Editing a nanobody against a bacterial iron-sulfur cluster carrier protein

The target was a bacterial iron-sulfur cluster carrier protein, possibly just one domain of it: MASDNEANLLPTPDQIESALEGVLDPELGVNIVALGLIYGIEVSPEGIVQLRMTMTTPACPLRTYLARQIAMQLSRIGGITGLRIEWVWDPPWTPEKMRPTARQQLGFPA

The starting nanobody, numbered sequentially along its chain, was: QVQLVESGGGLVQPGRSLRLSCAASGYITFFLRMAWYRQAPGKQRELVASIDVAENTEYADSVKGRFTISRDNGKNTVYLQMNSLKPEDTAVYYCNVPGLDYWGQGTQVTVSS

Backbone model:
Amino acid sequence: MASDNEANLLPTPDQIESALEGVLDPELGVNIVALGLIYGIEVSPEGIVQLRMTMTTPACPLRTYLARQIAMQLSRIGGITGLRIEWVWDPPWTPEKMRPTARQQLGFPA
Amino acid sequence: QVQLVESGGGLVQPGRSLRLSCAASGYITFFLRMAWYRQAPGKQRELVASIDVAENTEYADSVKGRFTISRDNGKNTVYLQMNSLKPEDTAVYYCNVPGLDYWGQGTQVTVSS
């Protein structure tokens, strides 16, 4: 039994994704992970989290608001020094990207 | 590459004020915590103040009540307002992102009669 016991406490992408479930889309009231807005997560050795993510509507002034909310959630994890968001529009977001529970909550067909 | 550039230092008389600025350049949306350090000749570098993305602050005891750290979240810029300056505040002031080992040239603050 040998587990990797890393002295460097960098968070994993799964831990980042879990923290991002605390960030709600302010118009829909559903978290950004359940909405399918996160297309990719990477963590650098320096503790910089890089997110590839989208929005349900591209011309939204909420980018700065969401980026701040994301940064606040990530600040609770430790080992993170910074956040870089790459806003992506390809592939375009569609309601099919939502988790089934989010689709049901928002009244979309199963 | 991340670059941190300090400015606003100078020579002032005791009791006066200075405002330091630190601009971070590069592709980073937010640094989660930014800090000011200082180093006087012959002394170790010491933390002066830090501020996180939620604007929680820490201060060295020697500057509490006189210095105020703040940040502009839209620009990755941090400021240090230094009031009631004393000769003991004379040092080179550096900004830094805790966890990154980058130190620029700093900005000299000299408080003397």
């Amino acid at each position: 039994m040998a587990s990797d016991n890393e002295a460097n406490l960098l968070p994993t992408p799964d831990q980042i994704e879990s923290a991002l479930e605390g960030v709600l889309d302010p118009e829909l009231g559903v978290n950004i992970v359940a909405l399918g807005l996160i297309y990719g997560i990477e963590v650098s050795p320096e503790g910089i989290v890089q997110l590839r993510m989208t929005m349900t509507t591209p011309a939204c002034p909420l980018r700065t608001y969401l980026a701040r909310q994301i940064a606040m959630q990530l600040s609770r994890i430790g080992g993170i020094t910074g956040l870089r968001i790459e806003w992506v529009w390809d592939p375009p977001w569609t309601p099919e990207k939502m988790r089934p529970t989010a689709r049901q909550q928002l009244g979309f067909p199963a | 590459q991340v670059q941190l550039v300090e400015s606003g230092g100078g020579l002032v008389q005791p009791g006066r004020s200075l405002r330091l600025s630190c601009a971070a350049s590069g592709y980073i949306t937010f640094f989660l915590r930014m800090a000011w350090y200082r180093q006087a000749p012959g002394k170790q570098r010491e933390l002066v103040a830090s501020i996180d993305v939620a604007e929680n602050t820490e201060y060295a005891d020697s500057v509490k009540g006189r210095f105020t750290i703040s940040r502009d979240n839209g620009k990755n810029t941090v400021y240090l307002q230094m009031n009631s300056l004393k000769p003991e505040d004379t040092a080179v002031y550096y900004c830094n992102v805790p966890g990154l080992d980058y130190w620029g040239q700093g900005t000299q603050v000299t408080v003397s009669s």

All structures here were computed models, and all binding outcomes were predictions drawn from them, not measurements.

Round 1 made Phe30Trp in the binder's CDR1 and Gly99Ile in its CDR3, and scored far below the starting design. Phe30 had rested against the target's helical Ala67, Arg68 and Ala71, with a backbone hydrogen bond to the strand residue Leu83, while Gly99 had only grazed the target's Thr81. The variant could not be placed reliably on the target. Either larger side chain may have caused crowding. The starting design remained the template, the best design so far and the base for the next edit.

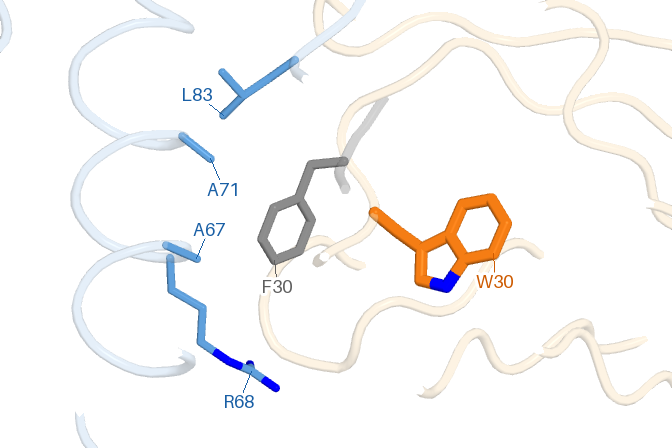
Phe30Trp is shown near the target's Ala67, Arg68, Ala71 and Leu83, with the old side chain gray, the new one orange and target residues blue. These views use one predicted model apiece and draw its polar contacts as dashes; the description keeps to bonds found in a majority of the models.

Round 2 tried Ala54Arg in CDR2, and computed binding stayed about level. Alanine had scarcely reached the target's Arg68 and Met72. Arginine packed against Met72 but brought its positive charge near the target's Arg76, so added contact and repulsion may have cancelled. The edit was not kept.

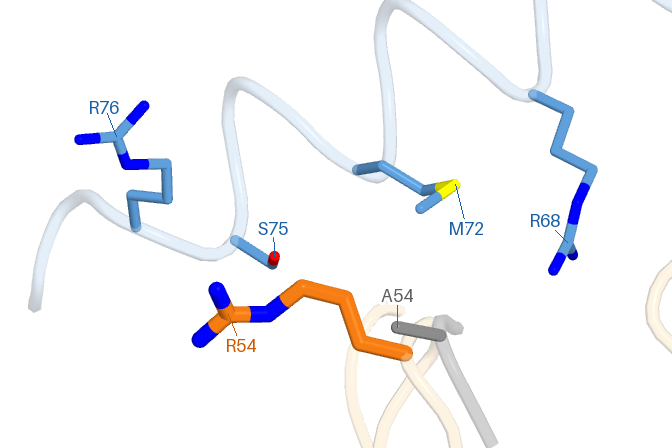
Ala54Arg is shown with the target's Arg68, Met72, Ser75 and Arg76.

In round 3, Phe30Ile scored above the template. Isoleucine met the same target residues, Ala67, Arg68 and Ala71, and kept the backbone bond to Leu83, so the contacts alone did not explain the gain. A compact aliphatic group may fit this stretch of helix more easily than an aromatic ring. This variant became the template.

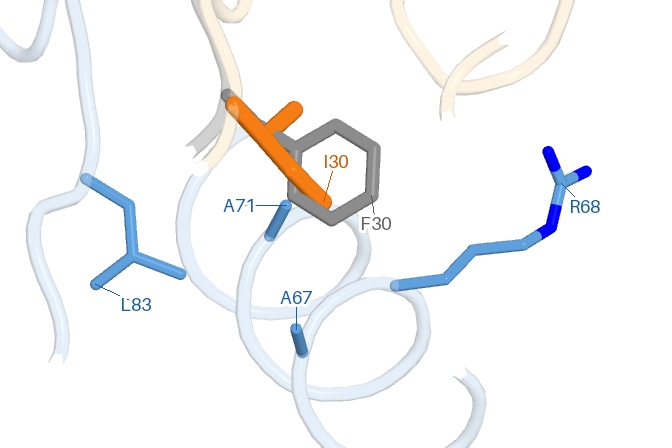
Phe30Ile is shown with the target's Ala67, Arg68, Ala71 and Leu83.

Round 4 made Ile28Met in CDR1, and computed binding went down. Isoleucine had packed against the target's strand residue Ile48, whereas methionine only brushed Leu83, Arg84 and Ile85. The binder's Thr29 lost its hydrogen bonds to the backbone of Leu83 and Ile85. Its Ile30 traded the target's Ala71 for Leu83, and its Leu32 picked up Ala71. The longer, flexible side chain apparently shifted the loop, and the edit was dropped.

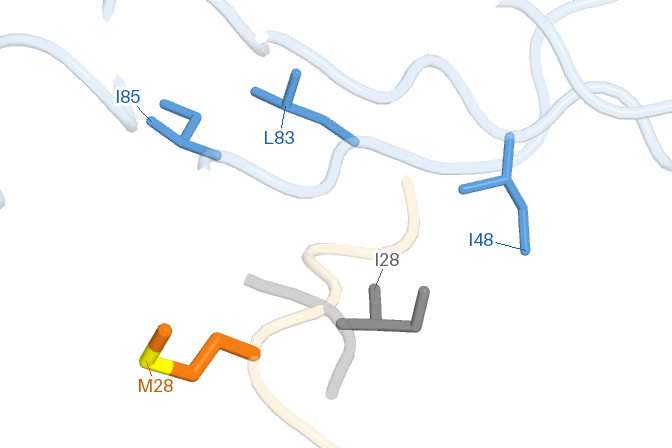
Ile28Met is shown with the target's Ile48, Leu83 and Ile85.

Thr29Tyr, the CDR1 edit of round 5, scored far below the template. Tyrosine lay against the target's Arg84, but both of threonine's hydrogen bonds, to Leu83 and Ile85, were gone, and the binder's Ile28 left the target's Ile48. Backbone bonds need close, well-aligned chains, which a bulky ring here probably prevented. The template stayed as it was.

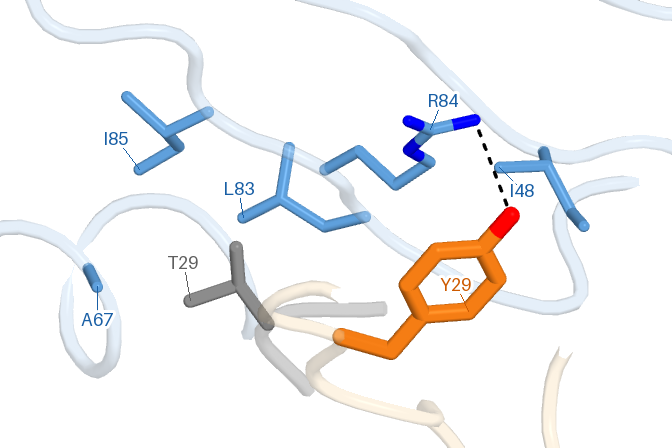
Thr29Tyr is shown with the target's Ile48, Ala67, Leu83, Arg84 and Ile85.

Round 6 paired Tyr27Val in CDR1 with Gly99Asp, and computed binding fell steeply. Tyr27 had packed against the target's Arg84, and Gly99 had lain at the edge of Thr81. The variant had no dependable binding position. Removing the ring or adding a charge in place of glycine could each have mattered, and neither edit was kept.

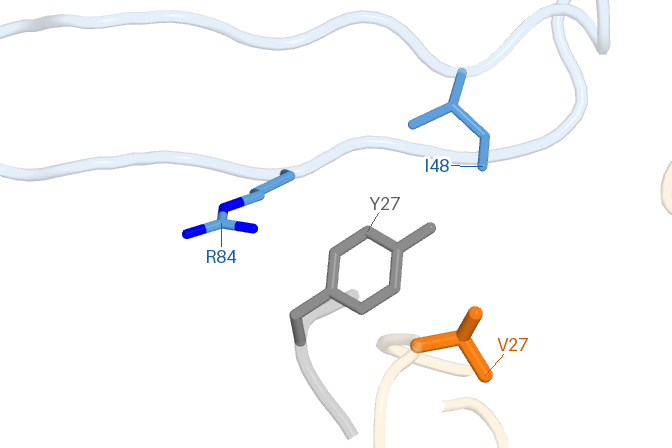
Tyr27Val is shown near the target's Ile48 and Arg84, with the variant laid onto the earlier design's pose.

Round 7 combined Ile28Thr and Leu32Asn in CDR1 with Leu100Trp in CDR3, and scored far below the template. Thr28 gave up the target's Ile48 and only skimmed Leu83 and Arg84. Leu32 had lain between helix and loop, against the target's Leu74, Ser75, Ile80, Thr81 and Gly82. Asparagine kept its backbone bond to Thr81 and added a hydrogen bond to the backbone of Ile80, but packed only against Ser75 and Thr81. Trp100 made no lasting contact where leucine had met the target's Glu46 and Thr81, and the binder's Thr29 lost both hydrogen bonds. One new polar bond seemed poor compensation, though no single edit could be blamed. All three were discarded.

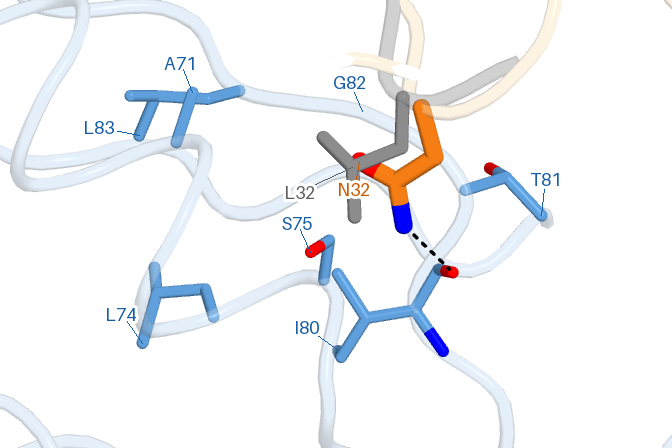
Leu32Asn is shown with the target's Ala71, Leu74, Ser75, Ile80, Thr81, Gly82 and Leu83.

With Ile28Val and Leu32Ile in round 8, computed binding went up. Valine touched the target's Ile48, Gly82 and Leu83 only lightly. Ile32 kept Ser75, Ile80, Thr81 and the backbone bond to Thr81, and exchanged Leu74 and Gly82 for Ala71. Both edits preserved hydrophobic character while adjusting shape, which may have seated the loop better, but the contacts showed no obvious source for the gain. The pair entered the template together.

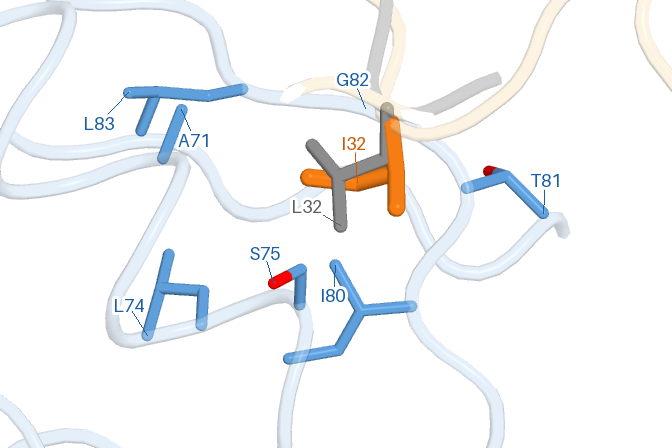
Leu32Ile is shown with the target's Ala71, Leu74, Ser75, Ile80, Thr81, Gly82 and Leu83.

Round 9 brought together Thr29Asp, Ala54Arg and the CDR3 edit Val97Leu, and scored above the template. Asp29 preserved the hydrogen bonds to the target's Leu83 and Ile85 and added packing against Arg84, whose positive charge could suit an acidic neighbor. Arg54 lay along the target's Met72, Ser75 and Arg76, still close to the last one's like charge. Leu97 had no steady contact, where valine had grazed the target's Thr81. Elsewhere, the binder's Val28 settled against the target's Ile48 and Gly82, and its framework Asn73 gained a hydrogen bond to the target's Arg68. Ala54Arg alone had been neutral on an earlier template, so the gain may have come from the other edits or from the combination. All three were carried forward.

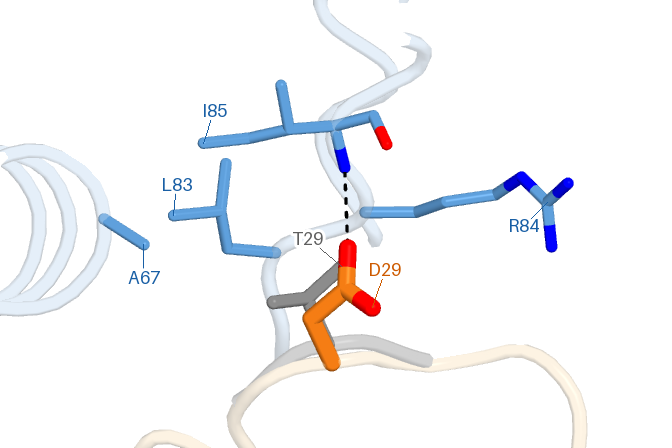
Thr29Asp is shown with the target's Ala67, Leu83, Arg84 and Ile85.

Round 10 restored the original residue with Ile30Phe, and computed binding went down. The ring reached the target's Arg68 and Leu83 in addition to Ala67 and Ala71, and the binder's Val28 also gained Leu83. However, the binder's Ile32 and Val53 both lost the target's Ala71. The ring may have won its extra contacts by holding its neighbors off the helix. In agreement with round 3, isoleucine stayed.

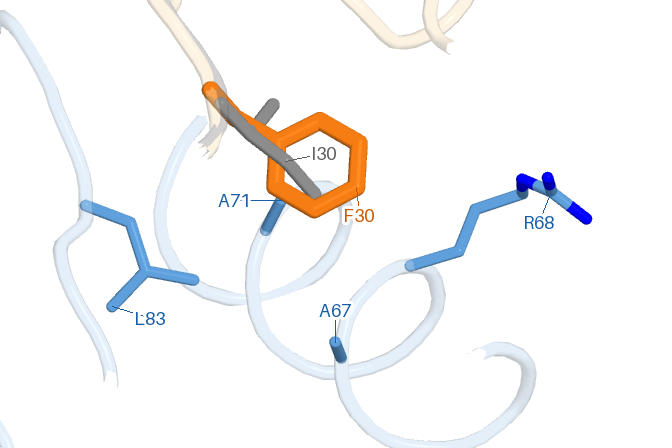
Ile30Phe is shown with the target's Ala67, Arg68, Ala71 and Leu83.

In round 11, Val28Trp scored far below the template. Tryptophan left the target's Ile48 and Gly82 for Arg63, Ile85 and Trp87, forming a backbone bond to Ile85, while the binder's Ile30 gained the target's Leu83. This different set of partners suggested that the ring could not fit the valine's site and had repositioned the loop. Valine was retained.

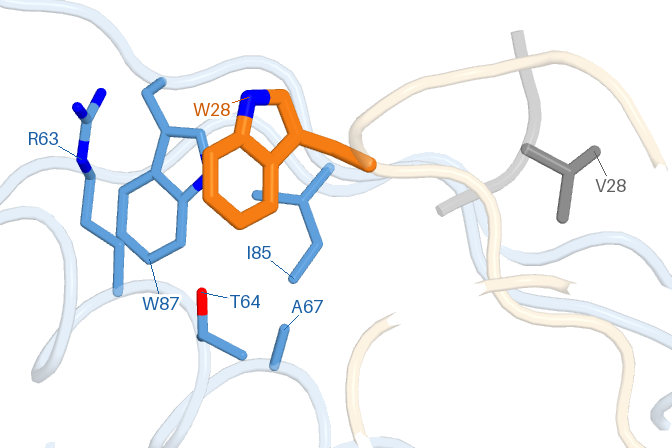
Val28Trp is shown with the target's Arg63, Thr64, Ala67, Ile85 and Trp87, with the old binder laid onto the new pose.

Gly99Asn, in round 12, left computed binding essentially unchanged. Glycine had brushed the target's Glu46 and Thr81, and asparagine brushed only Thr81. The binder's Asn73 lost its hydrogen bond to the target's Arg68 at no evident cost. Position 99 thus appeared peripheral and able to accept at least this side chain, but the template kept glycine.

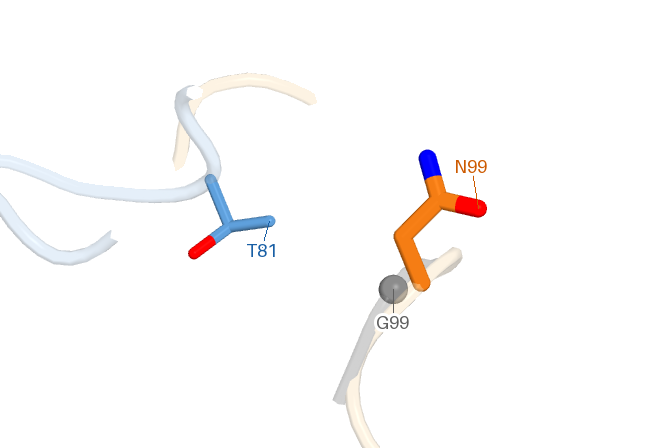
Gly99Asn is shown with the target's Thr81.

Round 13 made Tyr27Leu and Arg54Tyr, and computed binding dropped sharply. In the template, Tyr27 packed against the target's Ile48 and Arg84 and hydrogen-bonded to Arg84 through its own backbone. Leucine kept only the Arg84 packing. Tyr54 removed the charge repulsion, stayed against the target's Met72, and hydrogen-bonded to Arg76 and the Met72 backbone, but no longer packed against Ser75 or Arg76. The lost packing at either position may have outweighed the new bonds. Neither edit was adopted.

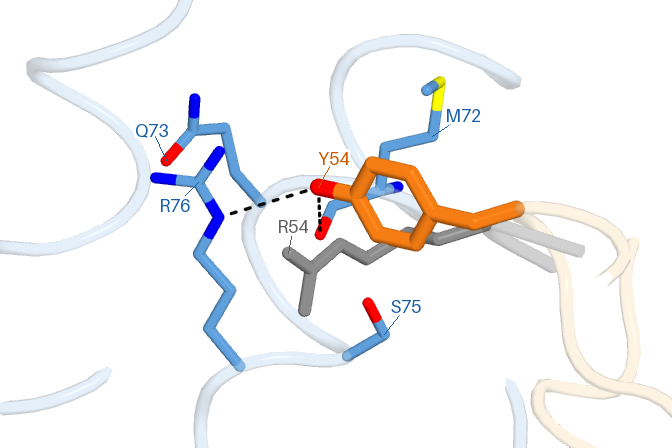
Arg54Tyr is shown with the target's Met72, Gln73, Ser75 and Arg76.

Round 14 coupled Ile30Phe with Arg54Phe and scored far below the template. Phe30 made the same contacts as in round 10, while Phe54 kept the target's Met72 but lost Ser75 and Arg76. The binder's Asn73 also lost its bond to the target's Arg68, and its Leu100 left the target's Thr81. Because Ile30Phe alone had cost less on this template, Arg54Phe probably added to the loss, perhaps because a rigid ring follows the helix less well than arginine's flexible chain. The template was unchanged.

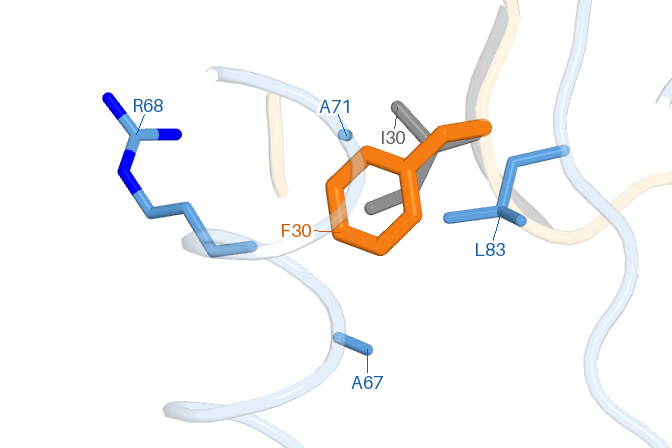
Ile30Phe is shown beside the target's Ala67, Arg68, Ala71 and Leu83.

Computed binding went far down in round 15, which made Tyr27Asp, Asp29Asn and Leu100Glu. Asp27 kept the packing and backbone bond with the target's Arg84 but lost Ile48. Asn29 kept both hydrogen bonds but no longer packed against Arg84. Glu100 lost the target's Thr81 and remained against Glu46, a potentially unfavorable meeting of acids, and the binder's Val28 lost the target's Gly82. The edits could not be separated, but intact hydrogen bonds were apparently not enough once the surrounding packing thinned. None was kept.

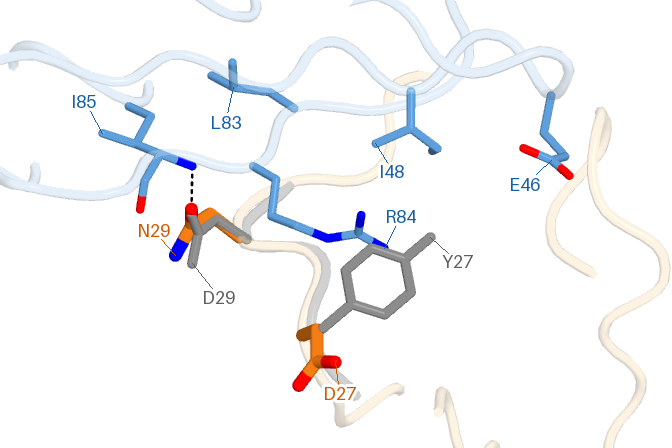
Asp29Asn and Tyr27Asp are shown with the target's Glu46, Ile48, Leu83, Arg84 and Ile85.

Round 16 tried Asp29Trp with Ile32Ser, and the variant scored far below the template. Its placement on the target was too uncertain for contacts to be read. Asp29 had bonded to the target's Leu83 and Ile85, and Ile32 had sat among Ala71, Ser75, Ile80 and Thr81. Bulk at 29, as in round 5, and lost hydrophobic packing at 32 were both plausible causes. Both edits were set aside.

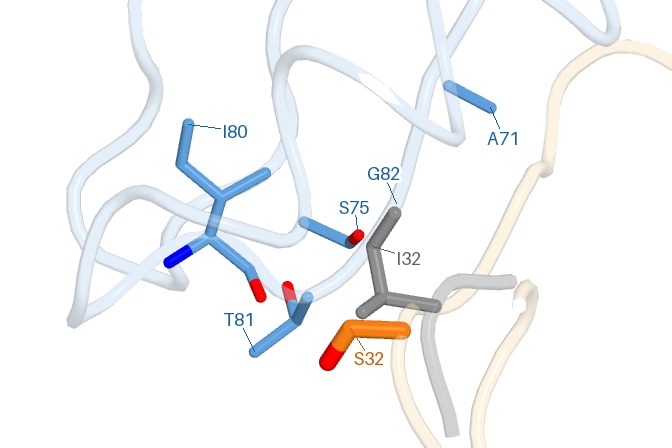
Ile32Ser is shown with the target's Ala71, Ser75, Ile80, Thr81 and Gly82, with the variant laid onto the earlier design's pose.

The best design overall was the template from round 9, carrying Ile28Val, Thr29Asp, Phe30Ile, Leu32Ile, Ala54Arg and Val97Leu. It scored far above the start, and its interface was modeled with confidence.

Its sequence was: QVQLVESGGGLVQPGRSLRLSCAASGYVDIFIRMAWYRQAPGKQRELVASIDVRENTEYADSVKGRFTISRDNGKNTVYLQMNSLKPEDTAVYYCNLPGLDYWGQGTQVTVSS

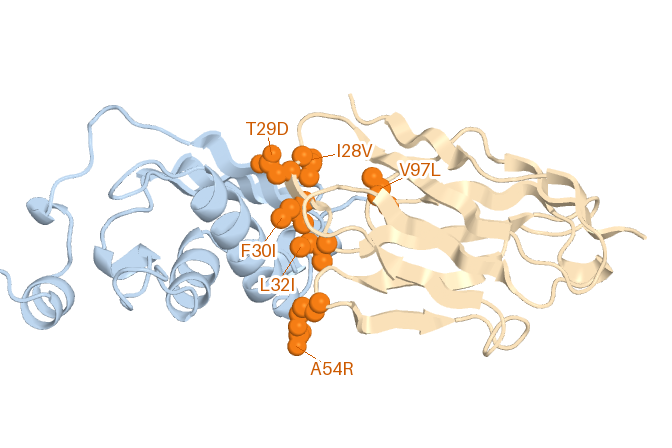
The whole final complex is shown with the target pale blue, the binder pale orange and the side chains that differ from the start as orange spheres.

The predictions favored a binder whose CDR1 carried most of the interface, with backbone hydrogen bonds from positions 29 and 30 to the target's Leu83 and from 32 to its Thr81. They favored compact, branched hydrophobic side chains along that loop: valine or isoleucine at 28 against the target's Ile48, isoleucine at 30 against Ala67 and Ala71, and isoleucine or leucine at 32 between the helix and Ile80. Position 29 suited a short polar residue, aspartate in the best design, bonding to the target's Ile85 backbone beside Arg84. Tyr27 and Leu100 were best left in place, though they were only ever changed alongside other edits. The binder's Val53 and Arg54 covered the target helix around Met72, where a nearby like charge was tolerated, and its Asn73 met the target's Arg68.

The predictions argued against large aromatic side chains at binder positions 28, 29 and 30, and against methionine at 28. On the weaker evidence of combined edits, they also disfavored small polar residues at 32 and aromatic rings at 54. Extra contacts at one position tended not to raise computed binding when they came at the expense of CDR1's close fit to the target's strand and helix.